Student: Which surface of the target does this binder cover?

Tutor: A largely helical face of a HEAT repeat domain-containing protein from Ignavibacteria, with nonpolar patches and several charged side chains. All structures and binding outcomes here are computed, and none has been tested experimentally.

Student: The target's sequence is: MTKLILVLISLITFSTFAGNNKGDKVNDYAVASLIMGINSNNFGLRTSAAYMLGELKCEKGVIPLMRMLKSENREDARIVAALALFKIGNAKGIFAIKQAIKFDQSERVRRLCTNFYHAYSEKSTVIELLAHR

The starting binder, a nanobody, is: QVQLQESGGGLVQAGGSLRLSCAASGTTIKGAIAGWYRQAPGKEREFVATIFPDGSTIYADSVKGRFTISRDNAKNTVYLQMNSLKPEDTAVYYCAVVRFDFGEDFGVYKYWGQGTQVTVSS

The predicted pose of the binder on its target:
């Protein structure tokens, strides 16, 4: 419970809560570069590109991110893929997060995906709680 | 305390150049995602450029070929070189830095600068 709230607050607070990312439009070249980035041999680029697909709400990134969540060897990369899918909010991506809750081999990944799914499912409730605090 | 301080904005004629700087303190830009965004009056904030930990970059279509993002890890500073400026580039420019904390509870820290005004006159 406490850790779920901290993760959600961290995500909201550090996104400068005043902004929504709907104004963060990117072209097809930038999206293609990000998708190539998540397939890079460089761990820092993979995780950073995945993060940016989520931040910029790139729908074309959903399937590549689902693949990353399912197949990436490193826990941290799977977690960033799940975060990106949560930020995009596409139904296929949310379903992939739900599957990871049950089937990811890492307890840490399962726990953090649970946090992302709860935050997605209770979006209006979390916003209401923050508004009252 | 983390602070991002932009500088280098100002008034410039169309076709001119400006170089924006974003000096970071309280965090390091090495290994971080760094970027520039802009917001014109009455418009939503829009993506301009990002530099990744490995040095690779992406740009918005509207600035590709004219703007170059770079960084100097030793000075803990991110730059945006803006060439061939147009009136439609007029905006407040913000830098942003994102770092991951891959600890047990995983965290993402996104920091914003206060913005610097760029005005391009025709």
């Amino acid at each position: 419970m406490t850790k779920l709230i901290l993760v959600l607050i961290s995500l909201i607070t550090f996104s400068t809560f005043a902004g929504n990312n709907k104004g963060d439009k990117v072209n097809d070249y930038a999206v293609a570069s990000l998708i190539m980035g998540i397939n890079s041999n460089n761990f820092g680029l993979r995780t950073s590109a995945a993060y940016m697909l989520g931040e910029l709400k790139c729908e074309k990134g959903v399937i590549p991110l689902m693949r990353m969540l399912k197949s990436e060897n490193r826990e941290d990369a799977r977690i960033v893929a799940a975060l990106a899918l949560f930020k995009i909010g596409n139904a296929k991506g949310i379903f992939a997060i739900k599957q990871a809750i049950k089937f990811d081999q890492s307890e840490r990944v399962r726990r953090l995906c649970t946090n992302f799914y709860h935050a997605y499912s209770e979006k209006s409730t979390v916003i209401e709680l923050l508004a009252h605090r | 305390q983390v602070q991002l301080q932009e500088s280098g904005g100002g008034l410039v004629q169309a076709g001119g150049s400006l170089r924006l700087s974003c000096a970071a303190s309280g965090t390091t830009i090495k290994g971080a995602i760094a970027g520039w965004y802009r917001q014109a009056p009455g418009k939503e904030r829009e993506f301009v450029a990002t530099i990744f930990p490995d040095g690779s970059t992406i740009y918005a279509d509207s600035v590709k070929g004219r703007f170059t993002i770079s960084r100097d890890n030793a000075k803990n500073t991110v730059y945006l070189q803006m060439n061939s400026l147009k009136p439609e580039d007029t905006a407040v420019y913000y830098c942003a830095v994102v770092r991951f904390d891959f600890g047990e509870d995983f965290g993402v820290y996104k920091y914003w600068g206060q913005g610097t005004q760029v005005t391009v006159s025709s």

Numbering runs sequentially along each chain, with no antibody scheme. In the first trial, what does the binder substitution F102D do to binding?

Tutor: It greatly weakens predicted binding, so the starting design remains the current lead. In CDR3, F102 rests against target F43, T47, D76 and V80, and makes a backbone hydrogen bond to target R108. The variant cannot be placed reliably, perhaps because a negative charge is unwelcome among nonpolar groups and beside target D76.

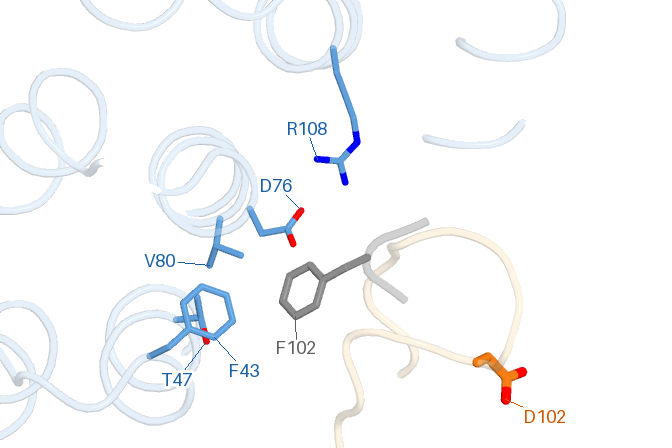
F102D overlaid on the earlier pose, with the old side chain gray, the new one orange, and target F43, T47, D76, V80 and R108 blue. Each close-up shows one of several predicted models, with close polar atoms joined by dashes; only those that persist from model to model count as bonds in the text.

Student: True or false: I33L with Y109H would boost affinity.

Tutor: True, predicted affinity rises, and both are carried forward. In CDR1, leucine meets target S48, Y51 and M52, as isoleucine does. Position 109 in CDR3 has no lasting target contact either way. The contacts don't explain the gain, and neither substitution can be credited alone.

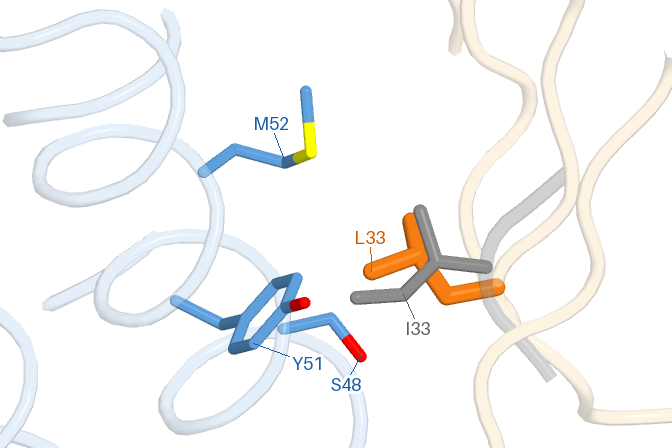
I33L beside target S48, Y51 and M52.

Student: Would F52L likely compromise the binder's hold?

Tutor: Unlikely; the hold is predicted to tighten, and F52L joins the current lead. This CDR2 position keeps target L34, L45, S48 and A49 while giving up target M52. A smaller nonpolar side chain may fit this patch more comfortably than a ring.

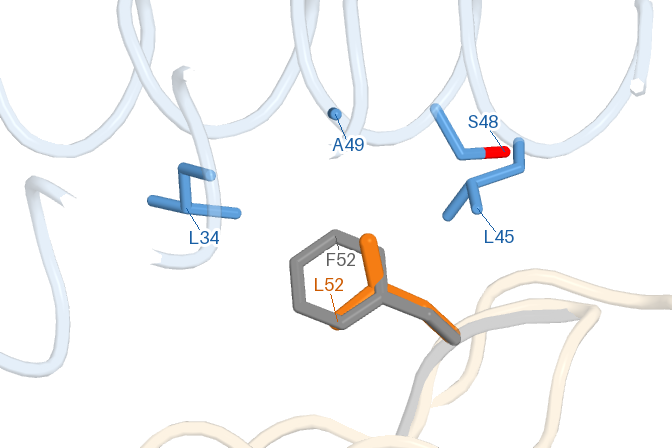
F52L with target L34, L45, S48 and A49, the old binder overlaid on the new pose.

Student: Is it correct that I58F with K110V outperforms the current lead?

Tutor: Incorrect; modelled binding is far worse, and both are dropped. In the lead, framework I58 touches target A30 and L34, while K110 in CDR3 forms a salt bridge with target E55. The variant has no dependable pose. Valine cannot make that bridge and phenylalanine may crowd its site, but their effects aren't separated.

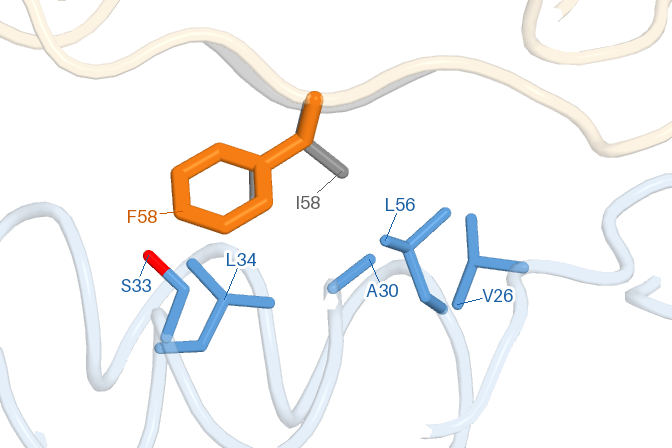
I58F overlaid on the earlier pose, near target V26, A30, S33, L34 and L56.

Student: What does F106L do to binding?

Tutor: It sharply weakens predicted binding and is not kept. F106 in CDR3 nestles against target I79, V80 and L112, whereas leucine only grazes target F116. The binder shifts, and its L52, P53 and F100 lose target L34, G44 and T47, respectively. Leucine may lack the reach or shape for this patch.

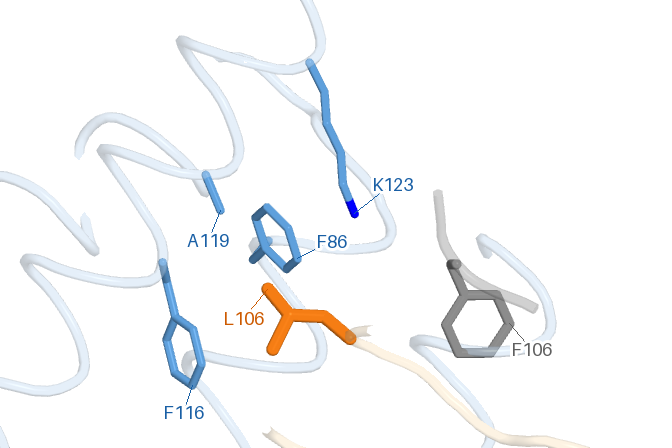
F106L with target F86, F116, A119 and K123, the old binder overlaid on the new pose.

Student: True or false: G107P would raise affinity.

Tutor: True, computed affinity goes up, and this becomes the current lead. Glycine makes no stable contact, but proline leans on target I79. Nearby, binder D105 gains a backbone hydrogen bond to target R108 and a salt bridge with target R111. Binder G103 loses its bond to R108, and F106 trades target I79 and V80 for L83. Proline restricts the backbone, which may settle CDR3 into a favorable shape.

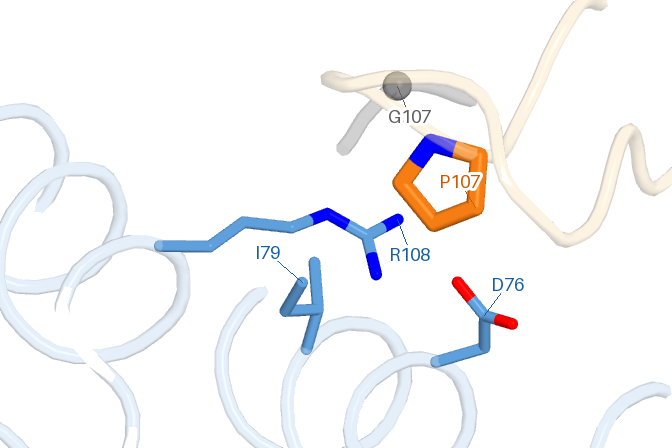
G107P with target D76, I79 and R108, the old binder overlaid on the new pose.

Student: Would D54I be likely to loosen the hold?

Tutor: Unlikely; the modelled hold stays about the same, so D54 remains. Either side chain at this CDR2 position touches target L45. Isoleucine might seem a better partner for leucine, but binder L52 loses target L45, S48 and A49, possibly cancelling any benefit.

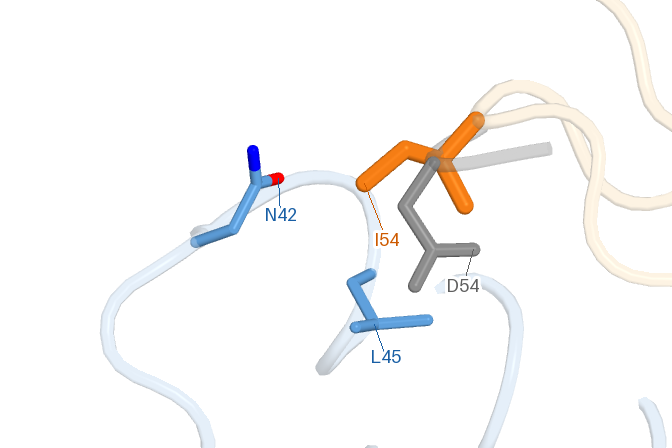
D54I beside target N42 and L45.

Student: Is it correct to say that F106M binds better than the current lead?

Tutor: Incorrect; predicted binding is on par, and F106 stays. Methionine retains target L83 and F116 but not L112, and binder V108 loses target L83. Its long, flexible chain may stand in for the ring better than branched leucine does.

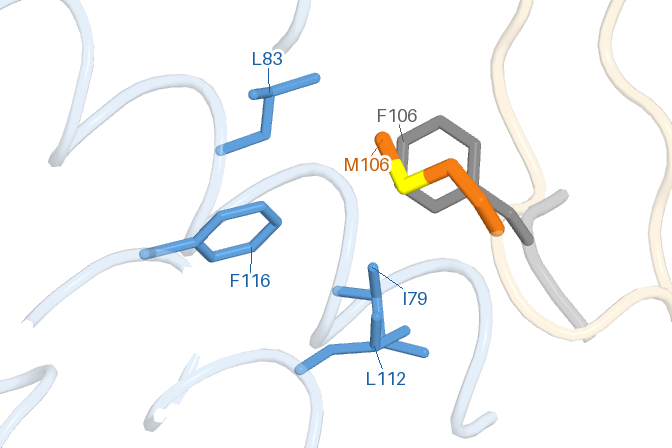
F106M among target I79, L83, L112 and F116.

Student: What does D105E do to binding?

Tutor: Nothing notable; predicted binding holds steady, and the lead is unchanged. Glutamate keeps the negative charge, the salt bridge with target R111 and the backbone hydrogen bond to target R108. Elsewhere, binder P53 gains target L45, while binder F47 loses a backbone hydrogen bond to target D24.

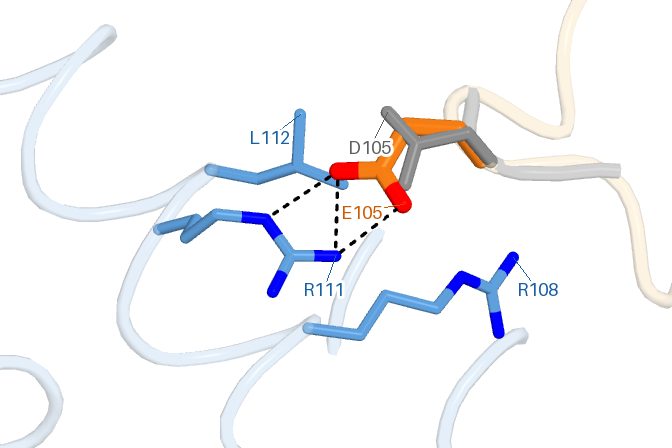
D105E beside target R108, R111 and L112.

Student: True or false: V98L with F100R would improve affinity.

Tutor: False; predicted affinity falls steeply, and neither is kept. In the lead's CDR3, V98 touches target Y51, and F100 lies across target T47, S48, Y51 and V80. No trustworthy pose emerges for the variant. Burying arginine's charge there could be costly, though the larger residue at 98 may also contribute.

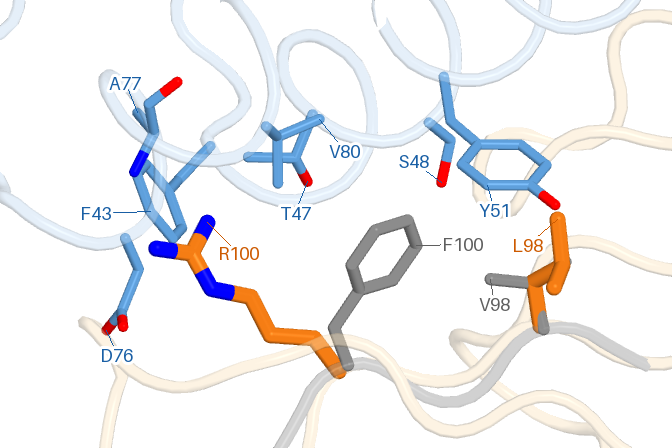
F100R and V98L overlaid on the earlier pose, with target residues including T47, S48, Y51 and V80.

Student: Would L52G likely compromise the hold?

Tutor: Yes, the hold is expected to weaken, so L52 stays. Glycine gives up the contacts with target L34, L45, S48 and A49, and binder F100 loses target V80. Trimming phenylalanine to leucine is favored, but removing the side chain probably leaves a gap.

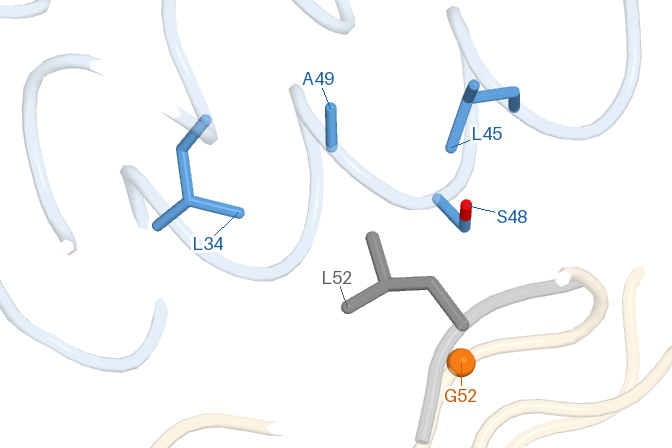
L52G beside target L34, L45, S48 and A49.

Student: Is it correct that F102L outperforms the current lead?

Tutor: Incorrect; the two are level in predicted binding, and F102 remains. The ring touches target F43, T47 and D76, while leucine has no persistent contact. Binder P53 gains target L45, and binder K110 gains a hydrogen bond to target Y51. The ring thus seems dispensable here, suggesting that aspartate's charge is the trouble with F102D.

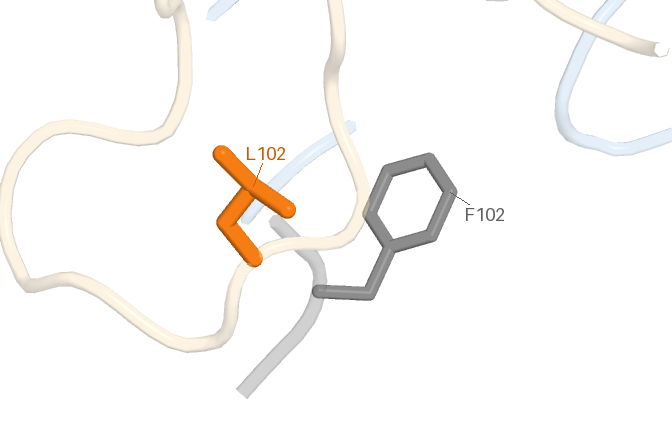
F102L with the old binder overlaid on the new pose and no target residue close enough to draw.

Student: What does I58S do to binding?

Tutor: It weakens modelled binding and is set aside. Isoleucine sits against target A30 and L34, whereas serine just brushes A30. A small polar side chain probably covers this nonpolar spot poorly, and a new contact between binder E44 and target A18 apparently doesn't compensate.

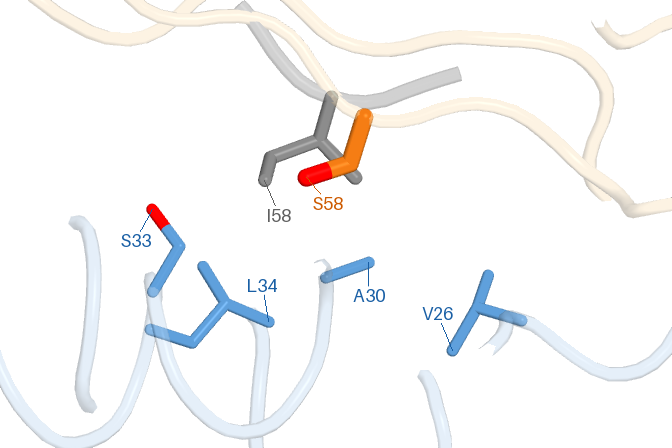
I58S near target V26, A30, S33 and L34.

Student: True or false: F106Y would boost affinity.

Tutor: False; predicted affinity stays level, and the lead stands. Tyrosine keeps target L112 and F116 and exchanges target L83 for L4. Its ring seems to do much the same job, with no evident benefit from the hydroxyl.

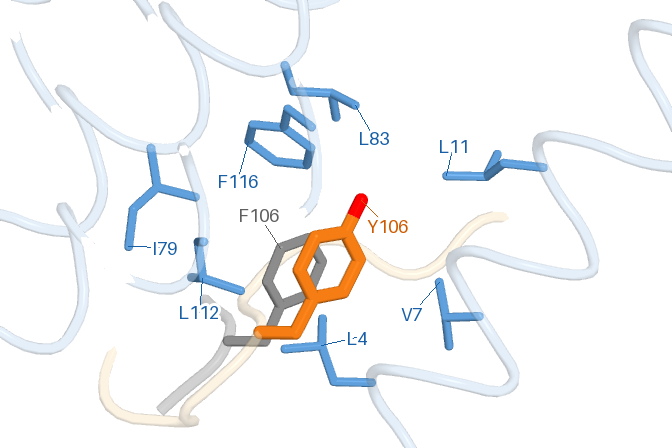
F106Y with target residues including L4, L83, L112 and F116.

Student: Would L52Y with F100I likely undermine the hold?

Tutor: Yes, it is predicted to weaken greatly, and both are discarded. Tyrosine keeps target L34, L45 and A49, swapping S48 for M52. Isoleucine at 100 retains only target T47, losing S48, Y51 and V80. That lost packing is a plausible cause, but so is restoring a bulky ring at 52.

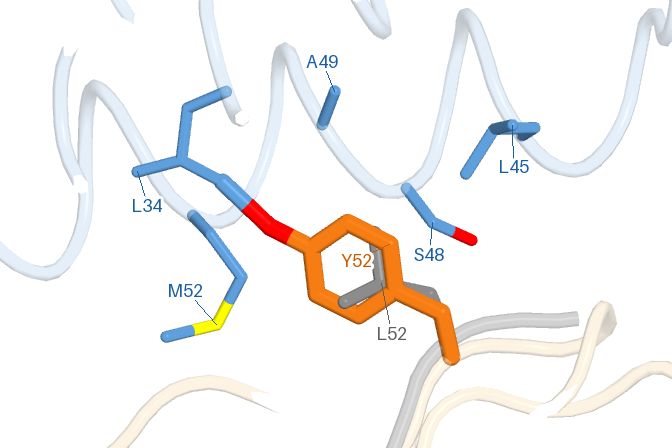
L52Y among target L34, L45, S48, A49 and M52.

Student: Is it correct to say that H109I beats the current lead?

Tutor: Incorrect; computed binding is comparable, so H109 stays. Neither residue engages the target consistently, which may be why the exchange matters so little.

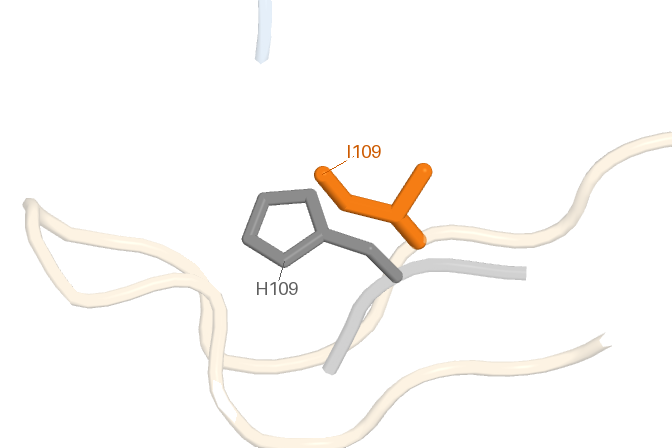
H109I, with no target residue near enough to draw.

Student: Which design comes out best overall?

Tutor: The one carrying I33L, F52L, G107P and Y109H, predicted to bind far better than the start, with a confidently modelled interface. Its sequence is: QVQLQESGGGLVQAGGSLRLSCAASGTTIKGALAGWYRQAPGKEREFVATILPDGSTIYADSVKGRFTISRDNAKNTVYLQMNSLKPEDTAVYYCAVVRFDFGEDFPVHKYWGQGTQVTVSS

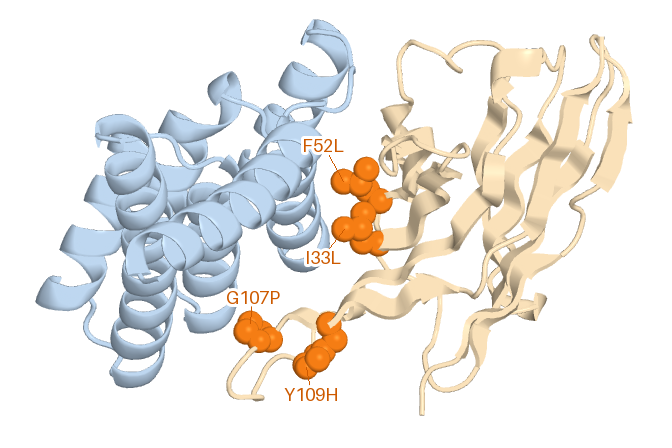
The final complex, with the target pale blue, the binder pale orange, and side chains that differ from the start as orange spheres.

Student: So what does this target want from a binder?

Tutor: The predictions favor nonpolar side chains sized to fit its helices. These include leucine at binder 52 against target L34 and L45, and isoleucine at 58 against target A30 and L34. Binder 106, facing target L112 and F116, suits an aromatic ring or methionine, with proline at 107 against target I79. Binder L33, V98, F100 and V108 gather around target Y51, though their individual contributions aren't isolated.

The favored design also pairs charges: aspartate at binder 105, where glutamate serves equally, with target R111, and binder K110 with target E55. Binder positions 54, 102 and 109 tolerate some change.

The predictions argue against aspartate at 102, leucine at 106, glycine at 52 and serine at 58. They also disfavor I58F with K110V, V98L with F100R, and L52Y with F100I, each judged only as a pair.